Nanobody against a YcfA family protein: what each mutation did at the interface

Target, a YcfA family protein from Bacteria (possibly one domain of it): MIGYKMTAKEIEKILKADGWYFVTAKGSHNQYKHTVKSGKVTVPNHKGDIPIGTVKAILKQAGLK
Starting binder, a nanobody (VHH): QVQLQESGGGLVQAGDSLRLSCTTSGSTIRIWLSGWFRQAPGEEREFGASINSGGRLNYADSVKGRFTISRDNAKNTVYLQMNSLKAEDTAVYYCAALIDDLLDEDNIRLYWGQGTQVTVSS

Folding the sequences together gives this model.
């Protein structure tokens, strides 16, 4: 499968693969924490593509980029 | 273009082992996270195992102690060693990688392989 724009579901797969787990929904966003990493990661909970700037911010929060 | 190719799937008996491979092709890329997901018929694709750029491993509870992920950076290849296979492990196994195209710094994406079938008969 060739690369494409990311959806919230794909971002959540990346987060789960890196060890983040869902904690709660707050408004239009889902919040995640990690068993050993500090802080939290917030992902929009709407369907459809996530803008690349938001994708990069989420990955940075997760320490992946 | 970036491509991921799985190999190593097949039909085995319960209790057997299999080793899956995923080779990433493409030039001028940076791989941040690699992993394996699997999808049984009628189910959503579920996480199995991962290795990040720093070497940290993560496993789903359903495979801990039986599956091992590893990486050969010289070959751009990630492996999934699957031991003590059960009928419940029957699925299409997809490798996935979070990859940054170094020629386009705004182009980070999640790439997927085409999948390799693993069937475990009892």
């Amino acid at each position: 499968m060739i690369g494409y724009k990311m959806t919230a579901k794909e971002i959540e797969k990346i987060l789960k693969a890196d060890g983040w787990y869902f904690v709660t929904a707050k408004g239009s966003h889902n919040q995640y924490k990690h068993t050993v990493k500090s802080g939290k990661v917030t992902v929009p909970n709407h369907k459809g593509d996530i803008p690349i700037g938001t994708v990069k911010a989420i990955l940075k929060q997760a320490g992946l980029k | 273009q970036v491509q991921l190719q799985e190999s190593g799937g097949g039909l085995v008996q319960a209790g057997d082992s299999l080793r899956l491979s995923c080779t990433t092709s493409g030039s001028t890329i940076r791989i941040w996270l690699s992993g394996w997901f699997r999808q049984a018929p009628g189910e959503e694709r579920e996480f199995g195992a991962s290795i990040n750029s720093g070497g940290r491993l993560n496993y789903a509870d359903s495979v801990k102690g039986r599956f091992t992920i590893s990486r050969d950076n010289a070959k751009n290849t990630v492996y999934l060693q699957m031991n003590s296979l059960k009928a419940e492990d029957t699925a299409v196994y997809y490798c996935a990688a979070l990859i940054d195209d170094l020629l386009d710094e705004d182009n980070i994406r999640l790439y997927w392989g085409q999948g390799t079938q693993v069937t475990v008969s009892s």

The site on the target combined helix residues (Glu10, Lys13, Ile14, Lys16, Ala17, Asp18, Ile52, Lys56, Leu59) with loop residues (Tyr4, Met6, Gly19, His34, Lys37, Leu64, Lys65). It was greasy in places and rich in positive charge. The starting binder met it with all three CDRs and some framework. In CDR1, Trp32 lay against target Leu64 and Lys65. In CDR2, the side chains of Ser50 and Asn58 hydrogen-bonded to target backbone at Ala17 and at Lys16 and Ala17, while Arg56 hydrogen-bonded to His34. In CDR3, Asp100 and Asp106 formed salt bridges with Lys65 and Lys56, and Leu98, Ile108 and Leu110 covered Ile14, Leu59 and neighbouring residues. Framework residues Phe37, Phe47 and Trp112 rested on Lys13, Lys16 and Ala17.

Structures and changes in binding alike were computed with a structure prediction model; nothing here was measured in the lab. Binder residues are numbered straight along the chain, not by an antibody scheme.

1. The first mutant carried Asn58Tyr in CDR2 and Ile108Trp in CDR3, and was expected to be a weaker binder than the start. Asn58 had hydrogen-bonded to the target backbone at Lys16 and Ala17, and Ile108 had packed against Leu59 and Lys65. Neither replacement could be placed reliably. Both are much bulkier than the originals, so crowding is a possible reason, but the pair can't be separated. The starting design remained the running best.

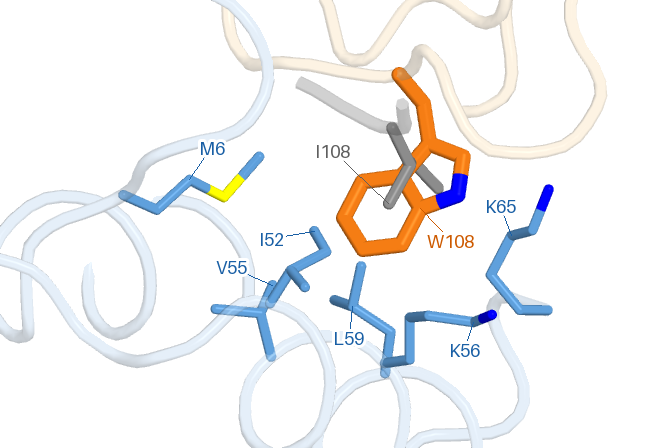
Ile108Trp in close-up, with the old side chain in gray, the new one in orange and target residues Met6, Ile52, Val55, Lys56, Leu59 and Lys65 in blue. In every panel, a dashed line is a polar contact in that particular model; the description keeps to bonds found in a majority of the models.

2. Next came Leu33Asp in CDR1, which was predicted to be severely damaging. Leu33 had only light contact with target Ile14 and Ala17, and the model found no dependable position for the aspartate. Putting a negative charge beside two nonpolar side chains probably cost more than the modest original contact suggests. The start was kept.

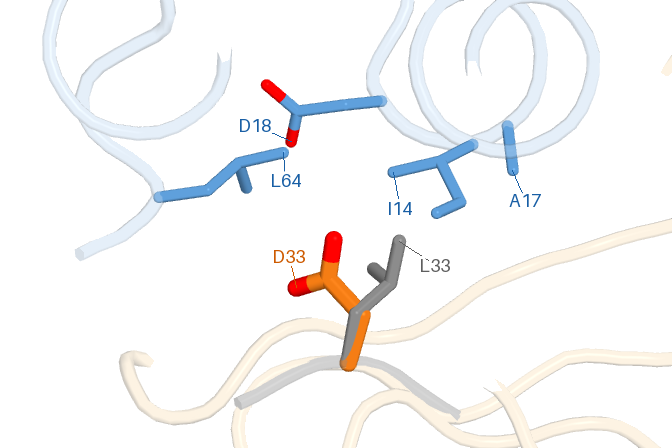
Leu33Asp laid onto the earlier design's pose, near target Ile14, Ala17, Asp18 and Leu64.

3. Asp106Asn, in CDR3, was predicted to stabilize the complex, and it became the running best. The salt bridge from Asp106 to target Lys56 gave way to a hydrogen bond from Asn106 to the same lysine. Elsewhere, Arg109 lost its contacts with Gly3. The contacts alone don't explain a gain; one possibility is that removing a charge eased repulsion in a loop where Asp104 and Glu105 sit right beside this position.

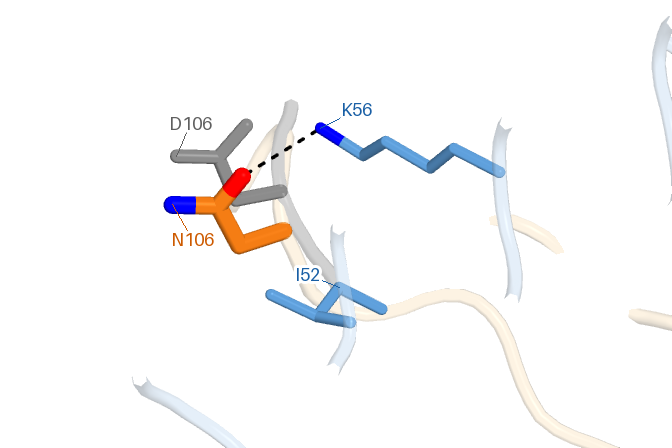
Asp106Asn in close-up, with target Ile52 and Lys56.

4. Arg56Met in CDR2, added to the Asp106Asn design, was predicted to be tolerated, with binding about the same. In the running best, Arg56 only grazed target Val36; Met56 instead lay against His34. Losing a positive charge near Lys37 while gaining a nonpolar contact might have been expected to help, but no clear benefit appeared. The mutation was not carried forward.

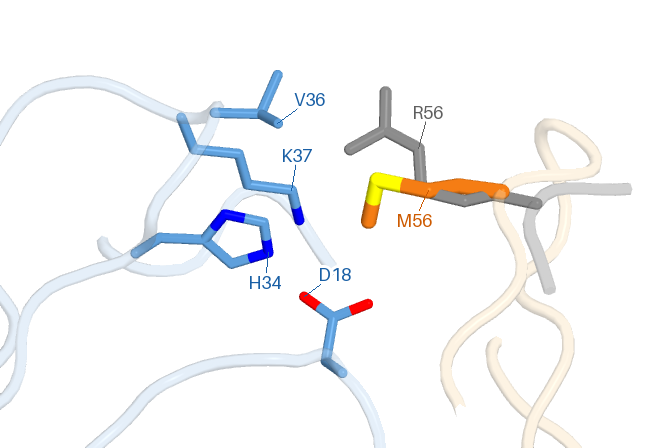
Arg56Met in close-up, with target Asp18, His34, Val36 and Lys37.

5. Ile108Ala, in CDR3, was computed to be highly unfavorable. Ile108 had covered target Leu59 and the side chain of Lys65, whereas the alanine had no reliable modelled placement. Alanine is much smaller, so the likely loss is nonpolar contact with Leu59. The running best still differed from the start only by Asp106Asn.

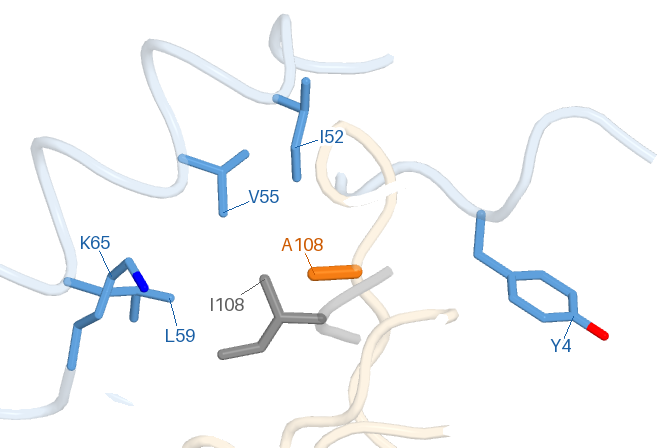
Ile108Ala in close-up, with target Tyr4, Ile52, Val55, Leu59 and Lys65.

6. With Gly54Ala, in CDR2, the modelled interaction stayed about as strong as before. Neither the glycine nor the alanine made a lasting contact with the target, which fits the flat result. Arg109, far along the chain in CDR3, did come to rest on target Tyr4, but without a visible payoff. The mutation was left out.

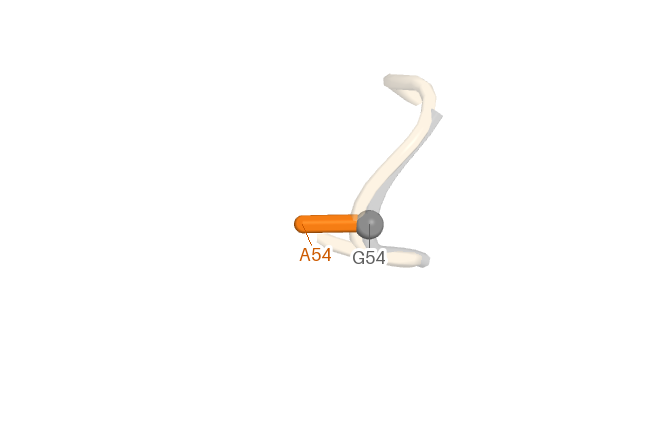
Gly54Ala in close-up, where no target residue is near enough to be drawn.

7. A double mutant, Leu33Ala in CDR1 with Glu105Asp in CDR3, was expected to be a far weaker binder. Leu33 had been packing on target Ala17, and the backbone of Glu105 had hydrogen-bonded to Lys56. Neither new residue was placed with confidence. Alanine offers less nonpolar surface than leucine, a plausible part of the loss, though the two mutations can't be told apart here. The running best was unchanged.

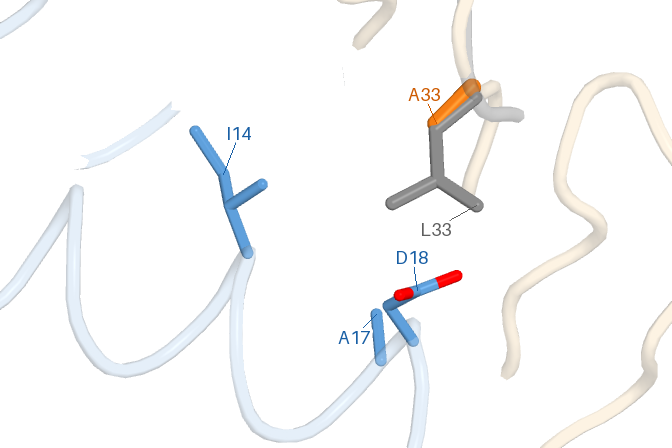
Leu33Ala in close-up, with target Ile14, Ala17 and Asp18.

8. Leu33Met tested the same CDR1 position alone, and it too was predicted to destabilize the complex strongly. Leucine's contact with target Ala17 was not replaced by any trustworthy methionine pose. Methionine is also nonpolar and of similar size, so polarity can't be the reason; its different, more flexible shape may be, but the contacts don't settle it. Leu33 was retained.

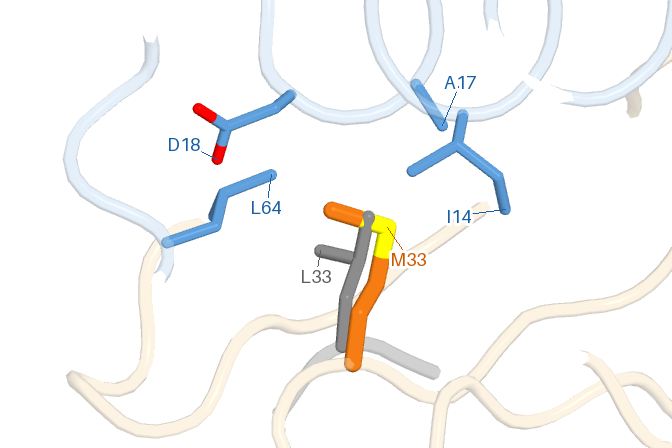
Leu33Met in close-up, with target Ile14, Ala17, Asp18 and Leu64.

9. Asp100Ile and Ile108Leu, both in CDR3, were introduced together, and the modelled interaction got much weaker. Asp100 had held target Lys65 in a salt bridge, and Ile108 had packed on Leu59 and Lys65. Neither replacement had a reliable pose. Isoleucine carries no charge and can't form that salt bridge, which probably contributed, but this mutant doesn't show how the damage was shared. The Asp106Asn design stayed in front.

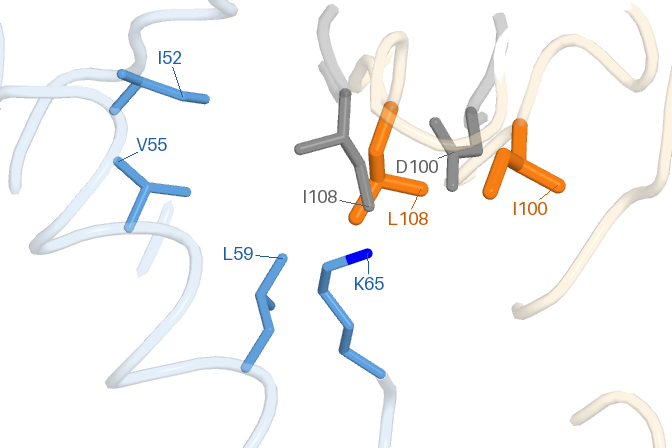
Ile108Leu and Asp100Ile in close-up, with target Ile52, Val55, Leu59 and Lys65.

10. The next CDR3 pair, Ile108Phe with Arg109Ser, was predicted to be severely damaging. Ile108 had been against target Leu59 and Lys65, while Arg109 lay near Lys5, a residue of the same charge. The model could not settle either new side chain. The larger, aromatic phenylalanine may have fitted poorly where isoleucine had been, but the blame can't be divided between the two. Neither mutation was kept.

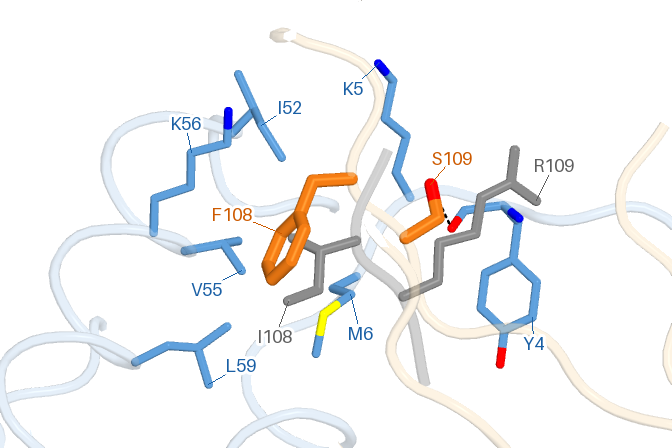
Ile108Phe and Arg109Ser in close-up, with target Tyr4, Lys5, Met6, Ile52, Val55, Lys56 and Leu59.

11. Arg56Asp reversed the charge at this CDR2 position and was predicted to be tolerated, leaving binding about level. Arg56 had only brushed target Val36, and Asp56 made no steady contact at all. Leu33 also lost its packing on Ala17. An acid near Lys37 might look attractive, but no salt bridge formed, which may be why nothing was gained. The running best did not change.

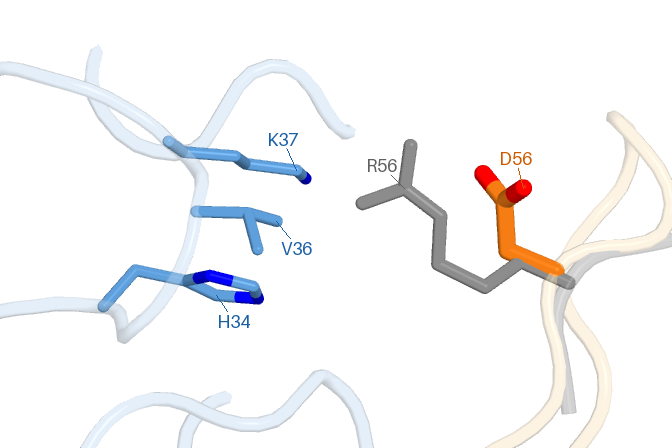
Arg56Asp in close-up, with target His34, Val36 and Lys37.

12. Ile108Leu, this time on its own, was computed to be unfavorable, though not drastically so. Leu108 touched the same target residues as Ile108 had, Leu59 and Lys65. The listed contacts therefore don't explain the drop; a slightly different fit of the same-sized side chain is only a guess. Ile108 stayed.

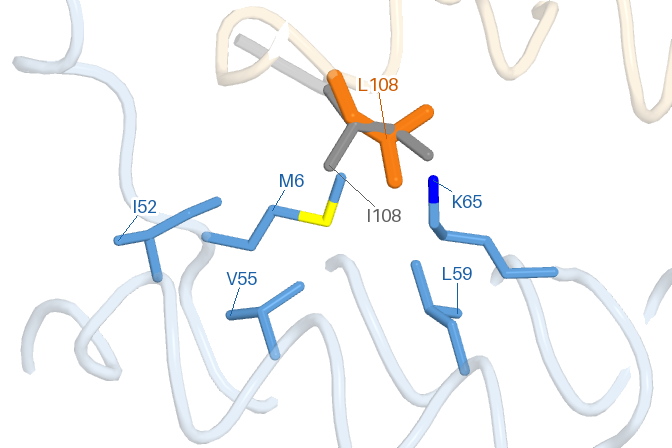
Ile108Leu in close-up, with target Met6, Ile52, Val55, Leu59 and Lys65.

13. Arg109Leu, in CDR3, was expected to be a much weaker binder. Arg109 sat close to target Lys5, so removing its positive charge might have seemed helpful, yet the leucine had no dependable pose. The contacts give no clear reason for so large a loss. Arginine was retained, and Asp106Asn was still the only change carried forward.

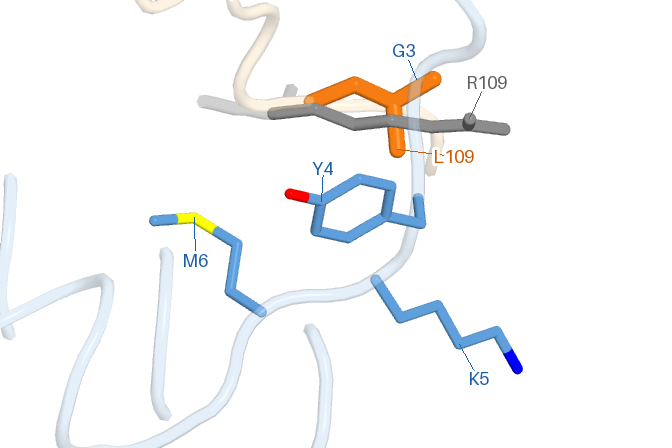
Arg109Leu in close-up, with target Gly3, Tyr4, Lys5 and Met6.

14. Trp32Leu in CDR1 and Leu110Phe in CDR3 were made together, and the pair was predicted to be advantageous. Trp32 had packed on target Leu64 and Lys65, while Leu32 merely grazed Leu64. Phe110 kept Leu110's contact with Ile14 but not the one with Glu10. Arg109 regained packing on Gly3, and Arg30 moved close to the like-charged Lys65. An aromatic ring on Ile14 is a reasonable source of the gain, but neither mutation was tested alone. Both joined Asp106Asn in the new running best.

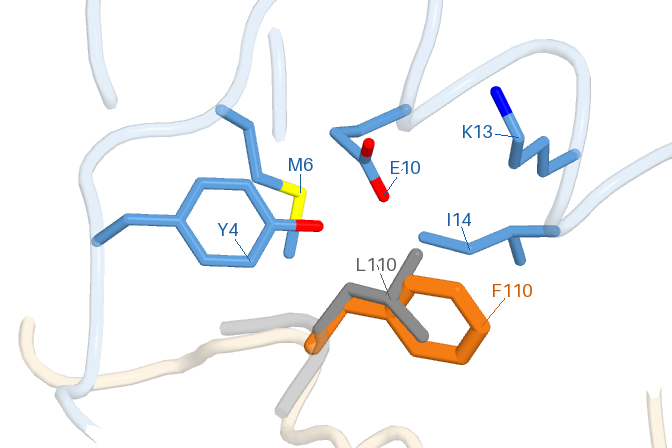
Leu110Phe in close-up, with target Tyr4, Met6, Glu10, Lys13 and Ile14.

15. Leu32Phe in CDR1 with Asp101Ser in CDR3 was predicted to destabilize the complex strongly. Phe32 touched target Leu64 as lightly as Leu32 had, and position 101 had no steady contact before or after. The visible losses were elsewhere: Leu33 left Ile14, Arg109 left Gly3, and Arg30 was no longer near Lys65. These don't identify a cause, and the two mutations can't be separated. The running best stood.

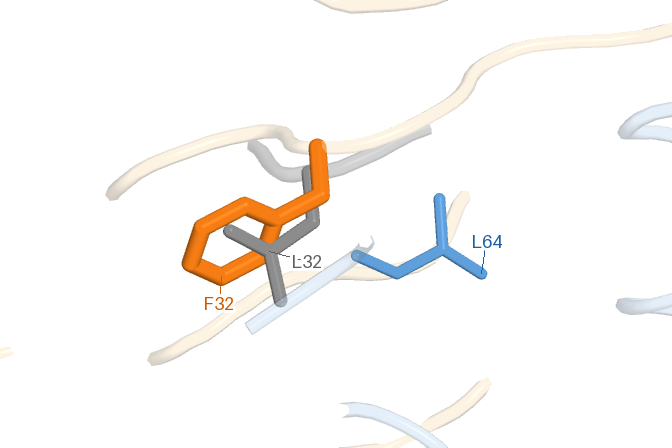
Leu32Phe in close-up, with target Leu64.

16. Thr28Phe in CDR1 was combined with Arg56Met in CDR2, and the result was expected to be a stronger binder. Phe28, like Thr28, made no steady target contact. Met56 packed on Lys37, where Arg56 had made only slight contact with Val36 and Lys37. Asn52 gained a hydrogen bond to Asp18 and Phe110 gained packing on Glu10, while Leu33, Phe37 and Phe47 each lost a contact. Swapping a positive side chain for a neutral one beside Lys37 may have helped, but Arg56Met alone had been neutral in an earlier background, so the credit stays with the pair. Both were carried forward.

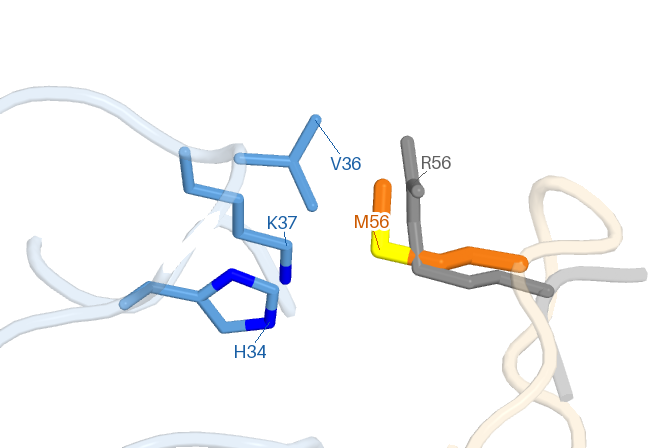
Arg56Met in close-up, with target His34, Val36 and Lys37.

17. Leu32Gly in CDR1 and Ser50Pro in CDR2 together were computed to be highly unfavorable. Leu32 had barely reached target Leu64, but the side chain of Ser50 had hydrogen-bonded to the backbone of Ala17. Neither replacement was confidently placed. Proline's side chain can't make a hydrogen bond, so losing that link is a likely contributor, though not a proven one in a double mutant. The running best held.

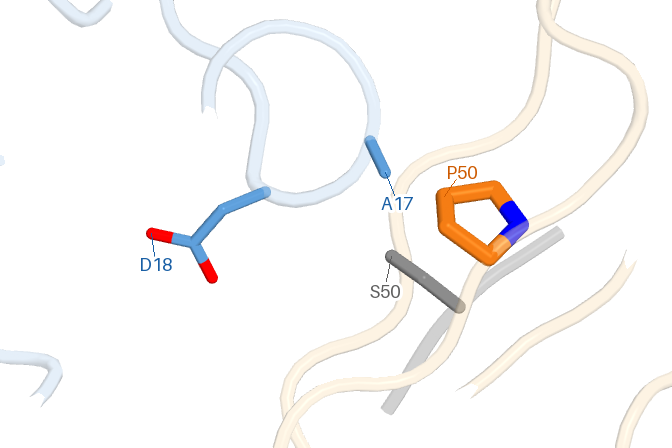
Ser50Pro in close-up, with target Ala17 and Asp18.

18. Asp100Glu and Asn106Gln each lengthened a CDR3 side chain, and the modelled interaction got far weaker. Glu100 kept the salt bridge to target Lys65. Gln106, however, had only faint contact with Ile52 and Lys56, where Asn106 had packed on the first and hydrogen-bonded to the second. Glu105 also lost its backbone hydrogen bond and its salt bridge to Lys56. The extra length at 106 may have disturbed this cluster, but the mutations were not separated. Neither was kept.

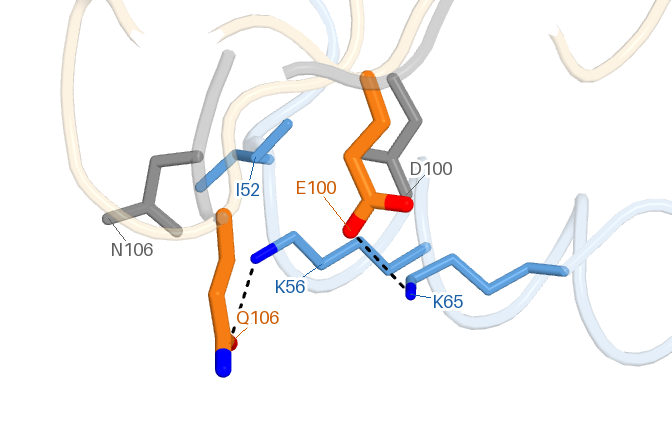
Asn106Gln and Asp100Glu in close-up, with target Ile52, Lys56 and Lys65.

19. Asn107Ser, in CDR3, was predicted to be severely damaging. Asn107 had just touched target Tyr4, and Ser107 had no lasting contact. The bigger change was next door, where Glu105 lost its salt bridge with Lys56. That loss may account for part of the drop, though the contacts don't show how this mutation caused it. The running best was left as it was.

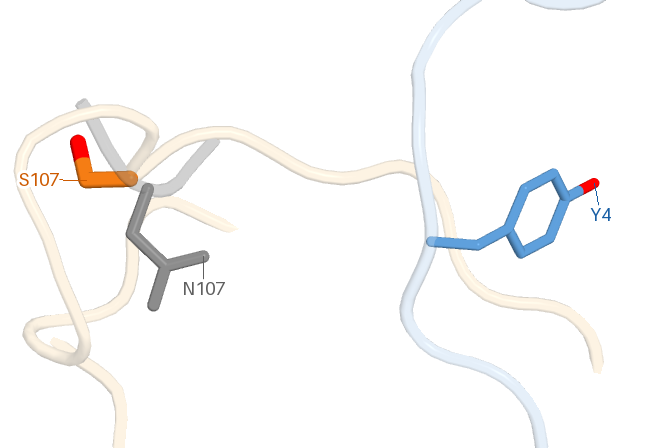
Asn107Ser in close-up, with target Tyr4.

The overall best was therefore the mutant from paragraph 16, which carried Thr28Phe, Trp32Leu, Arg56Met, Asp106Asn and Leu110Phe. It was predicted to bind far more strongly than the start, with moderate confidence in its modelled interface.

Final binder: QVQLQESGGGLVQAGDSLRLSCTTSGSFIRILLSGWFRQAPGEEREFGASINSGGMLNYADSVKGRFTISRDNAKNTVYLQMNSLKAEDTAVYYCAALIDDLLDENNIRFYWGQGTQVTVSS

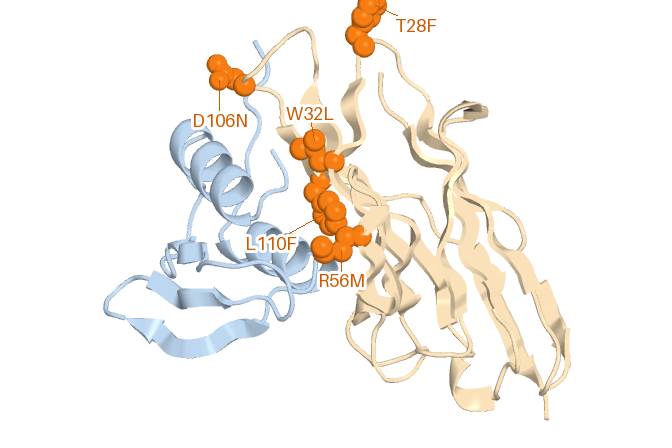
The whole final complex, with the target in pale blue, the binder in pale orange and the side chains that differ from the start as orange spheres.

What this target wants, as far as the predictions go, is a nonpolar core surrounded by well-placed polar groups. They favored leucine at 33, where aspartate and methionine each did badly alone and alanine did badly in a pair. They favored isoleucine at 108, against Leu59 and Lys65: leucine and alanine were both worse alone, and the aromatic replacements came only in losing pairs. Phenylalanine at 110, over Ile14 and Glu10, belonged to a favorable pair.

The target's lysines appear to call for acids in specific places: Asp100 for Lys65 and Glu105 for Lys56. At 106, neutral asparagine was favored over aspartate, while the longer glutamine appeared only in a losing pair. Small polar side chains at 50 and 58 suit the exposed backbone around Lys16 and Ala17, though both were tested only in pairs. Arg109 is worth keeping, even if its contacts don't say why, and so is Asn107.

Position 56 was forgiving: methionine and aspartate were each neutral alone, and methionine was part of a favorable pair. The predictions advise against charge at 33, trimming 108, or disturbing the CDR3 stretch from 105 to 109. They also warn that a light contact doesn't mark a position as free to change.